# Designing a minibinder for a DUF2877 protein, swap by swap

The target is a DUF2877 domain-containing protein from Vagococcus fluvialis.

Target sequence: MKSTFKTLIFKEISVETLNKVKEIHLDLEKRLDTVGFYRQTFFTDIEKITYEFLITGSKLLTKSILDGDKETIRLGITKLIGLGHGLTPSGDDFLTGFCLILNSSETIDKEIIAIFNEALEDEMKQTNLISQNQLKLAIKRQALKPIIQLINQLNEEPNSPQIEETLLEIMSIGSSSGSDILFGIPEGIKVISKN

Starting binder sequence: NEEEKREEEEKIRKIAREIIKETRKSNGASASDYGVDYDDDFIIEALSLMTTKYLKRIFPGSGKLPFFSKDDIRDIVREILEE

Every structure and binding change here is a computer prediction, not a laboratory measurement.

## 1. What do Glu18 to Ser and Met50 to Glu do to the binder?

Result: The pair is predicted to weaken binding, so the starting design remains the incumbent, the best so far. In the binder's first helix, Glu18 only grazes the target's Thr44 and His85, while Met50, in the second helix, rests on the target's Asn128. Burying a charge in place of methionine could be costly, but the variant has no reliable pose to check that against.

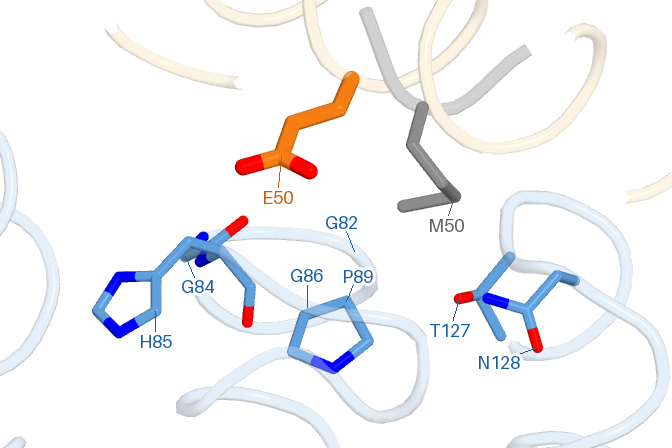
Met50 to Glu near the target's His85 and Asn128, with the old side chain gray, the new one orange and target residues blue. These views use one predicted model apiece and draw its polar contacts as dashes; the text counts only contacts that most of the models share.

## 2. What about Val36 to Thr with Lys53 to Asp?

Result: These swaps are predicted to impair binding and are dropped. Val36, in the loop between the binder's helices, brushes the target's Asn133, and Lys53, in the second helix, brushes its Gln126. Such faint contacts explain little, and the variant's placement is uncertain.

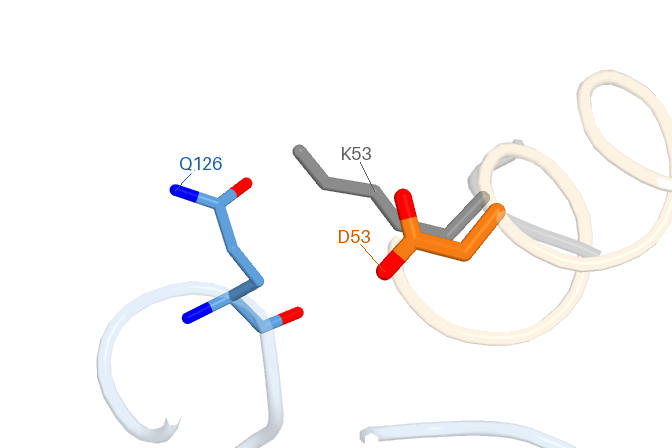
Lys53 to Asp beside the target's Gln126.

## 3. How does Tyr54 to Phe fare?

Result: Removing this hydroxyl is predicted to strengthen binding, and the variant becomes the incumbent. In the second helix, Tyr54 lies against the target's Thr50, Leu83, Gly84 and His85. Phe54 keeps Thr50 but trades the others for Ile46 and Ile49, greasy helix residues that probably suit a wholly nonpolar ring. The binder's Glu18 also gains a hydrogen bond to the target's Thr44.

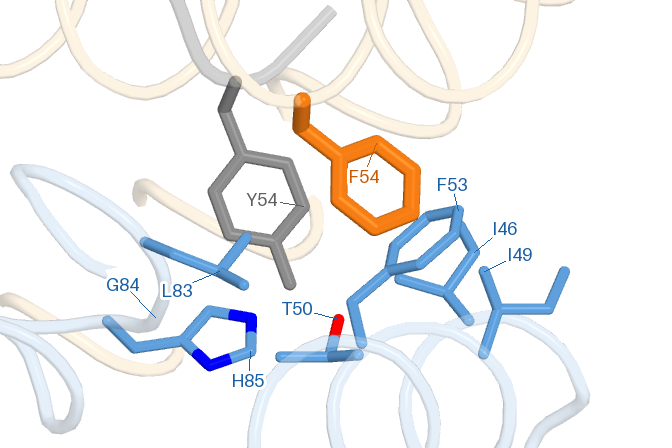
Tyr54 to Phe among the target's Ile46, Ile49, Thr50 and Leu83.

## 4. What does Ala29 to Pro do?

Result: Predicted binding is essentially unchanged, and the incumbent stays. Ala29, in the loop, has no lasting contact, whereas proline reaches the target's Ile173. Meanwhile the binder's Ile19 loses its packing on the target's His85, perhaps offsetting the gain.

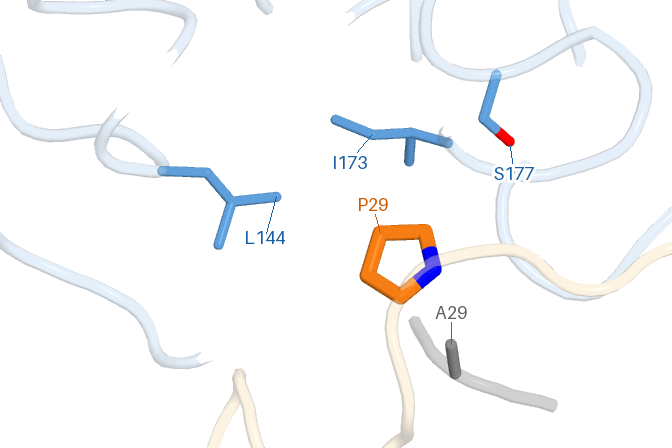
Ala29 to Pro near the target's Ile173.

## 5. What comes of Asp33 to Phe, Gly35 to Tyr and Phe42 to Tyr?

Result: Together they are predicted to weaken binding and are set aside. In the loop, Phe33 keeps aspartate's contact with the target's Leu144, and Tyr35 newly reaches its Ile130. In the second helix, Tyr42 hydrogen bonds to the target's Leu129 backbone but gives up Asn128. The binder shifts, losing the bond from its Glu18 to the target's Thr44, so the added bulk may disturb the fit.

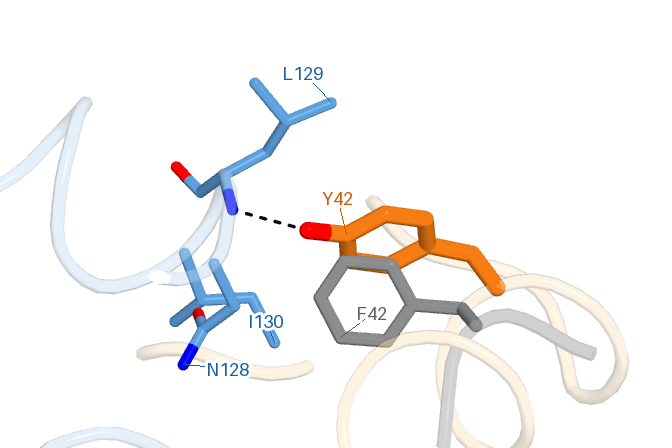
Phe42 to Tyr against the target's Asn128, Leu129 and Ile130.

## 6. How do Ile15 to Ala and Ser30 to Asp fare?

Result: The combination is predicted to impair binding, leaving the incumbent in place. Ile15, in the first helix, covers the target's Ile46, which alanine seems too short to reach. In the loop, Ser30 skims the target's Ile130, while aspartate makes no lasting contact. Either swap could be responsible.

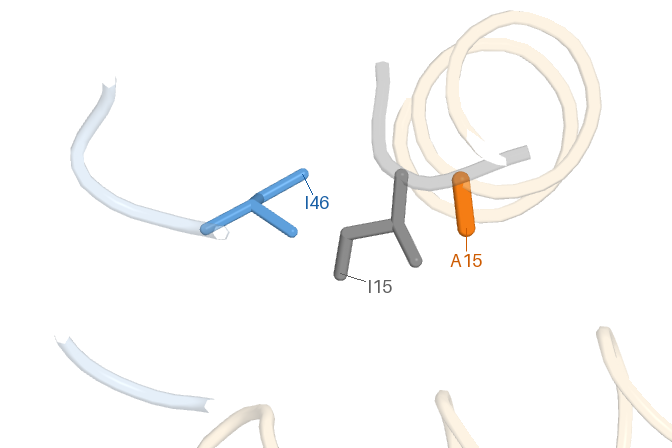
Ile15 to Ala beside the target's Ile46.

## 7. What follows from Glu18 to Gln, Tyr38 to Leu and Lys53 to Ile?

Result: This trio is predicted to improve binding greatly, and all three swaps enter the incumbent. Gln18 still packs on the target's Ile46. It gives up the hydrogen bond to Thr44 but removes a negative charge near the target's Glu47, plausibly easing repulsion.

In the loop, Leu38 keeps the target's Leu87 and releases Ile130, which the binder's Tyr34 now touches. Position 53 moves from the target's Ile81 to Gly82 and Leu83. The gain cannot be assigned to any one swap.

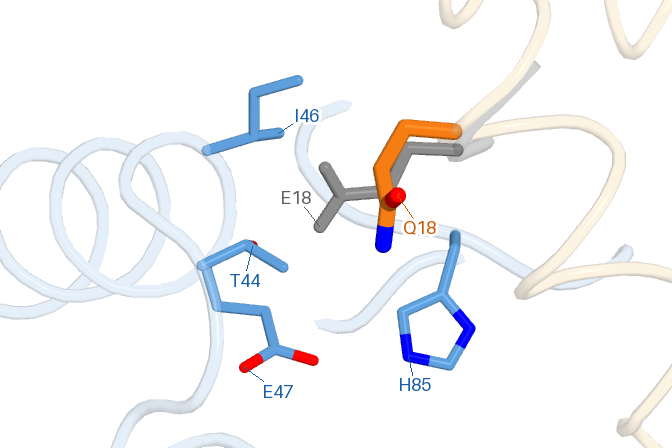
Glu18 to Gln near the target's Thr44, Ile46 and Glu47.

## 8. What about Ser26 to Ala with Leu38 to Val?

Result: These loop swaps leave predicted binding about level and are not kept. Ala26 cannot make serine's side-chain hydrogen bond to the target's Ser175, but the backbone of the binder's Asn27 gains one there, possibly compensating. Valine, like leucine, packs against the target's Leu87.

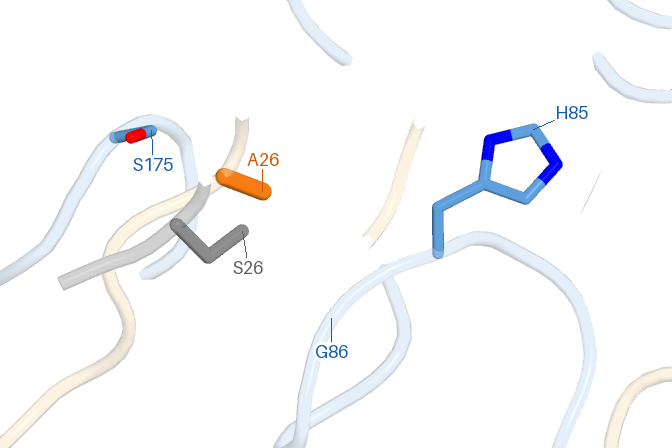
Ser26 to Ala near the target's Gly86 and Ser175.

## 9. What do Glu22 to Lys, Asn27 to Val and Phe54 to Tyr do?

Result: They are predicted to weaken binding sharply, so the incumbent stands. The new contacts look attractive: Lys22, in the first helix, forms a salt bridge with the target's Glu47, and Val27 meets its Leu87. Tyr54 hydrogen bonds to the target's Thr50 and Gly84 backbone.

However, that ring leaves the target's Ile49, and the binder's Ala31 and Tyr34 lose the target's Ile130 and Asn133, respectively. Trial 3 makes Tyr54 a suspect, though the other swaps may contribute.

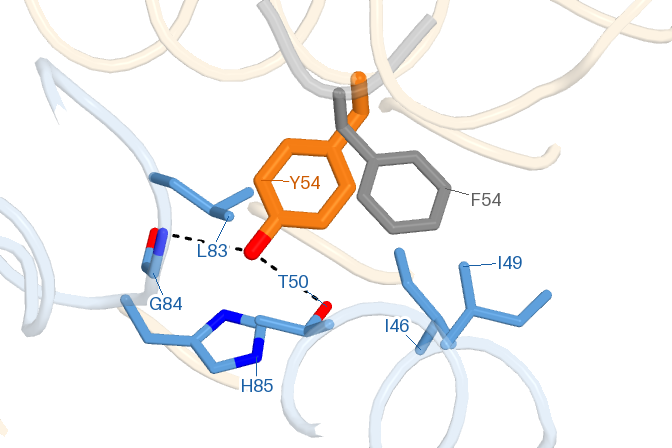
Phe54 to Tyr among the target's Ile46, Ile49, Thr50 and Gly84.

## 10. What comes of Ser26 to Leu, Tyr34 to Ala and Ile53 to Met?

Result: The set is predicted to impair binding severely and is discarded. Tyr34, in the loop, nestles among the target's Phe5, Ile130, Asn133, Gln134 and Leu137, hydrogen bonding with Asn133 and Gln134. Alanine keeps none of this, and the binder shifts. Leu26 trades the target's Ser175 for His85, and Met53 trades Leu83 for Ile81. Losing the ring is the likeliest cause, though it is not tested alone.

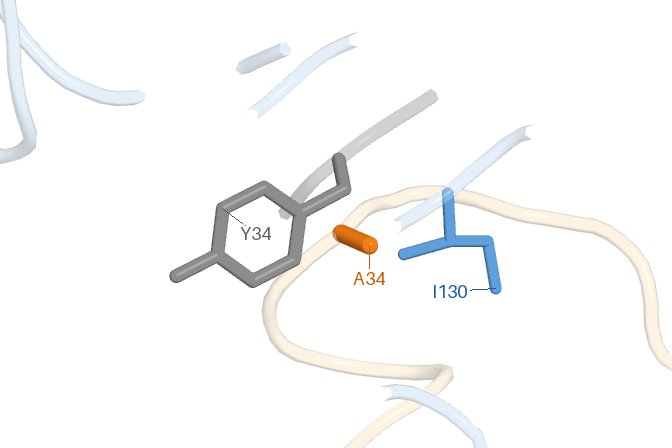
Tyr34 to Ala near the target's Ile130, with the old binder laid onto the new pose.

## 11. How does Ser30 to Asp fare alone?

Result: This swap is predicted to weaken binding and is not kept. Neither loop residue holds a steady contact, so the cause is unclear. The effect may be indirect, since the binder's Ile53 loses the target's Leu83 and its Phe54 loses Thr50. Asp30 may therefore have contributed in trial 6.

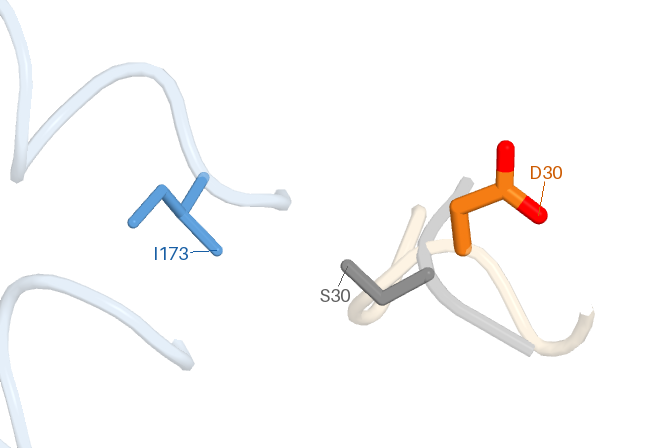
Ser30 to Asp near the target's Ile173.

## 12. What about Gln18 to Ile with Phe42 to Trp?

Result: The pair is predicted to impair binding markedly, and the incumbent stays. Ile18 packs on the target's Ile46, as glutamine does. Trp42 keeps the target's Leu129 and Ile130 but loses Asn128, and the binder's Tyr34 slips off Ile130. The larger ring may crowd this patch, though Ile18 could share the blame.

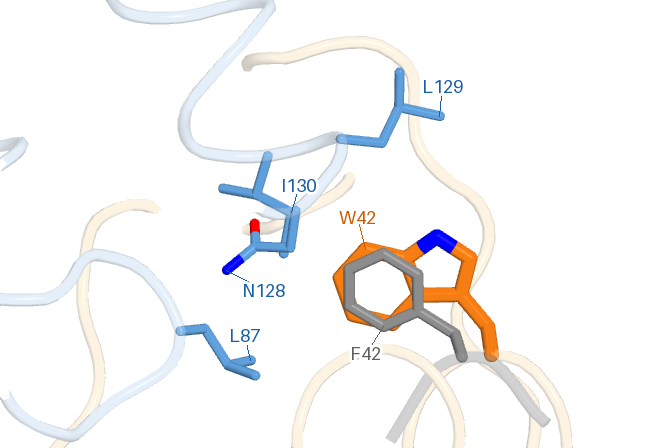
Phe42 to Trp beside the target's Asn128, Leu129 and Ile130.

## 13. What follows from Tyr34 to Trp and Phe42 to Leu?

Result: These are predicted to weaken binding substantially and are dropped. Trp34 keeps its hydrogen bond to the target's Gln134 but abandons Phe5, Ile130 and Asn133 for Ala143, Leu144 and Ile147. The smaller Leu42 loses the target's Asn128. Both remain hydrophobic, which suggests that shape matters at one or both positions.

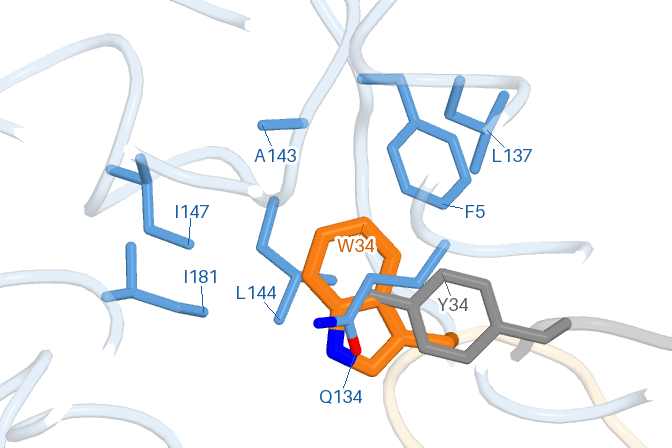
Tyr34 to Trp among the target's Gln134, Leu137, Leu144 and Ile147.

## 14. What do Ile19 to Val and Ala31 to Pro do?

Result: Together they are predicted to impair binding heavily, so neither is kept. Val19, in the first helix, loses a glancing touch on the target's His85, while Pro31 keeps alanine's contact with Ile130. These small changes hardly explain the drop. Proline may strain the loop, and farther away the binder's Phe54 leaves the target's Ile49.

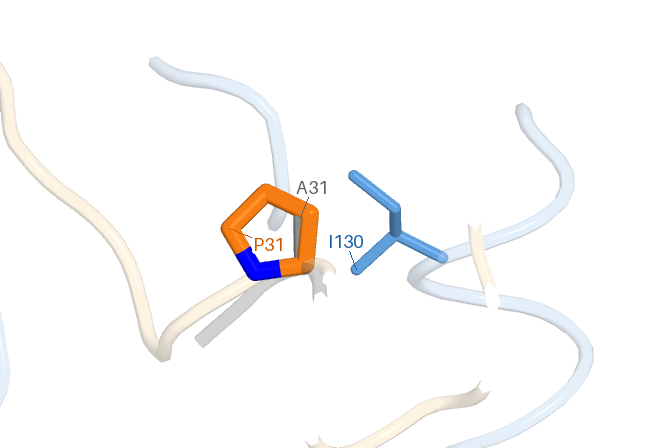
Ala31 to Pro against the target's Ile130.

## 15. How do Tyr34 to Gln, Leu49 to Lys and Ile58 to Thr fare?

Result: The three are predicted to weaken binding greatly and are set aside. Besides the Tyr34 ring, they remove second-helix side chains that meet the target: Leu49 on Thr127 and Asn128, and Ile58 on Phe53. More polar replacements probably cover these surfaces poorly, but no dependable pose emerges.

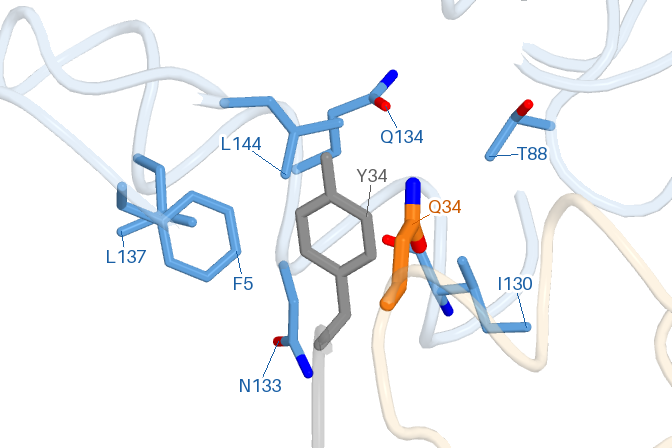
Tyr34 to Gln near the target's Asn133, Gln134 and Leu137, with the variant laid onto the earlier design's pose.

## 16. What does Asp33 to Ala do?

Result: The swap is predicted to impair binding, and the incumbent remains. Asp33 rests on the target's Thr4, whereas alanine only skims Met1 and Leu144. The neighboring binder residue Tyr34 also loses the target's Ile130, so aspartate may help position the loop.

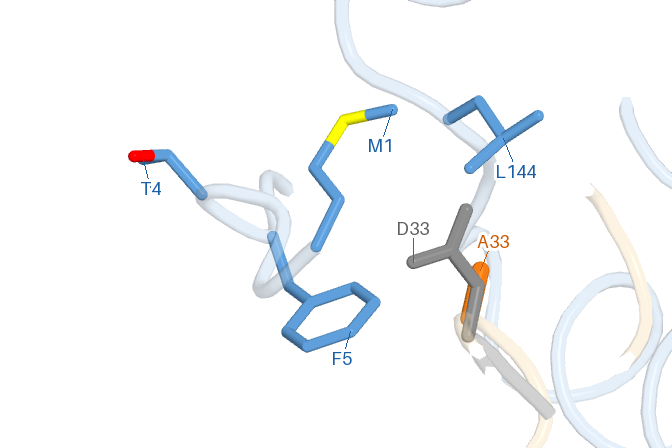
Asp33 to Ala near the target's Met1, Thr4 and Leu144.

## 17. What comes of Ala29 to Pro with Ile53 to Lys?

Result: This pair is predicted to strengthen binding and joins the incumbent. Pro29 packs on the target's Thr88 and Ile173. Lys53 keeps the target's Gly82 and Leu83 and adds hydrogen bonds to the backbones of Thr78 and Ile81. Lysine suits such a site, with a long carbon chain for packing and an amino tip for backbone carbonyls. Proline alone makes little difference in trial 4, which points toward lysine, but that test uses an earlier incumbent.

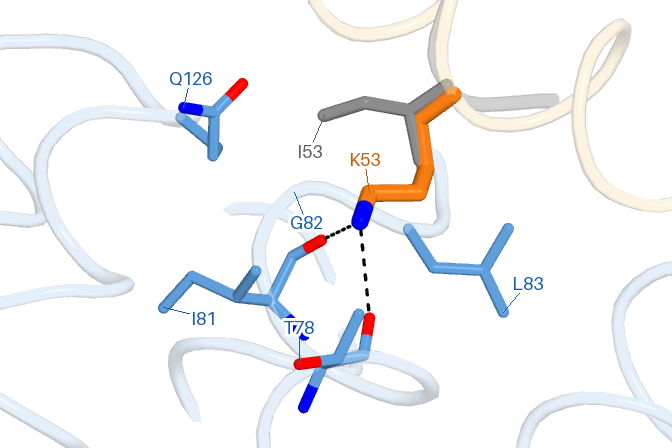
Ile53 to Lys beside the target's Thr78, Ile81, Gly82 and Leu83.

## 18. What about Glu22 to Tyr, Asp33 to Leu and Tyr34 to Thr?

Result: These swaps are predicted to weaken binding drastically and are discarded. In the incumbent, Glu22 packs on the target's His85, and Asp33 and Tyr34 both touch its Phe5. Threonine is probably too small to replace the ring, but with no trustworthy pose the cause stays uncertain.

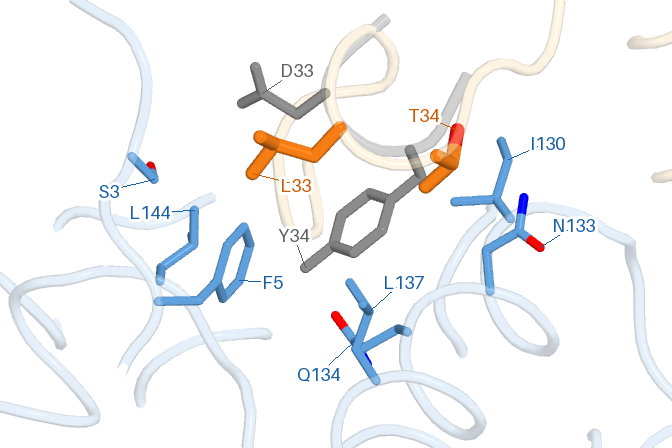
Tyr34 to Thr and Asp33 to Leu near the target's Phe5, Gln134 and Leu137.

## What does this target want from a binder?

The best design comes from trial 17, with a confidently modelled interface and far stronger predicted binding than the start. It carries Glu18 to Gln, Ala29 to Pro, Tyr38 to Leu and Tyr54 to Phe, with the original Lys53 restored.

Final binder sequence: NEEEKREEEEKIRKIARQIIKETRKSNGPSASDYGVDLDDDFIIEALSLMTTKFLKRIFPGSGKLPFFSKDDIRDIVREILEE

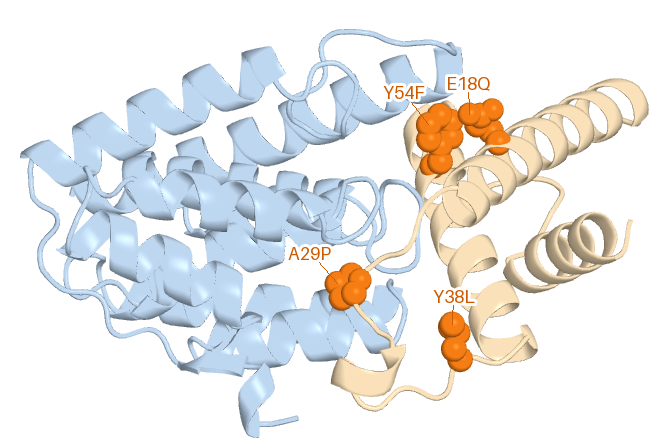
The final complex, with the target pale blue, the binder pale orange and side chains that differ from the start as orange spheres.

The predictions favor phenylalanine at binder position 54, against the target's Ile46, Ile49 and Thr50. They also favor keeping the binder's Tyr34 by the target's Asn133, Gln134 and Leu137, and its Phe42 on the target's Asn128 to Ile130. Every variant replacing either ring fares worse, though always alongside other swaps.

With support only from combined swaps, the predictions lean toward a neutral Gln18 near the target's Glu47, a modest aliphatic residue at 38 on its Leu87, and Lys53 reaching its backbone at Thr78 and Ile81. Pro29 is at least tolerated.

They disfavor aspartate at binder position 30, alanine at 33 and, less certainly, polar replacements for Leu49, Met50 and Ile58. Extra bulk or a new salt bridge is no guarantee: the favored designs keep both the loop and the second helix seated on the target's hydrophobic patches.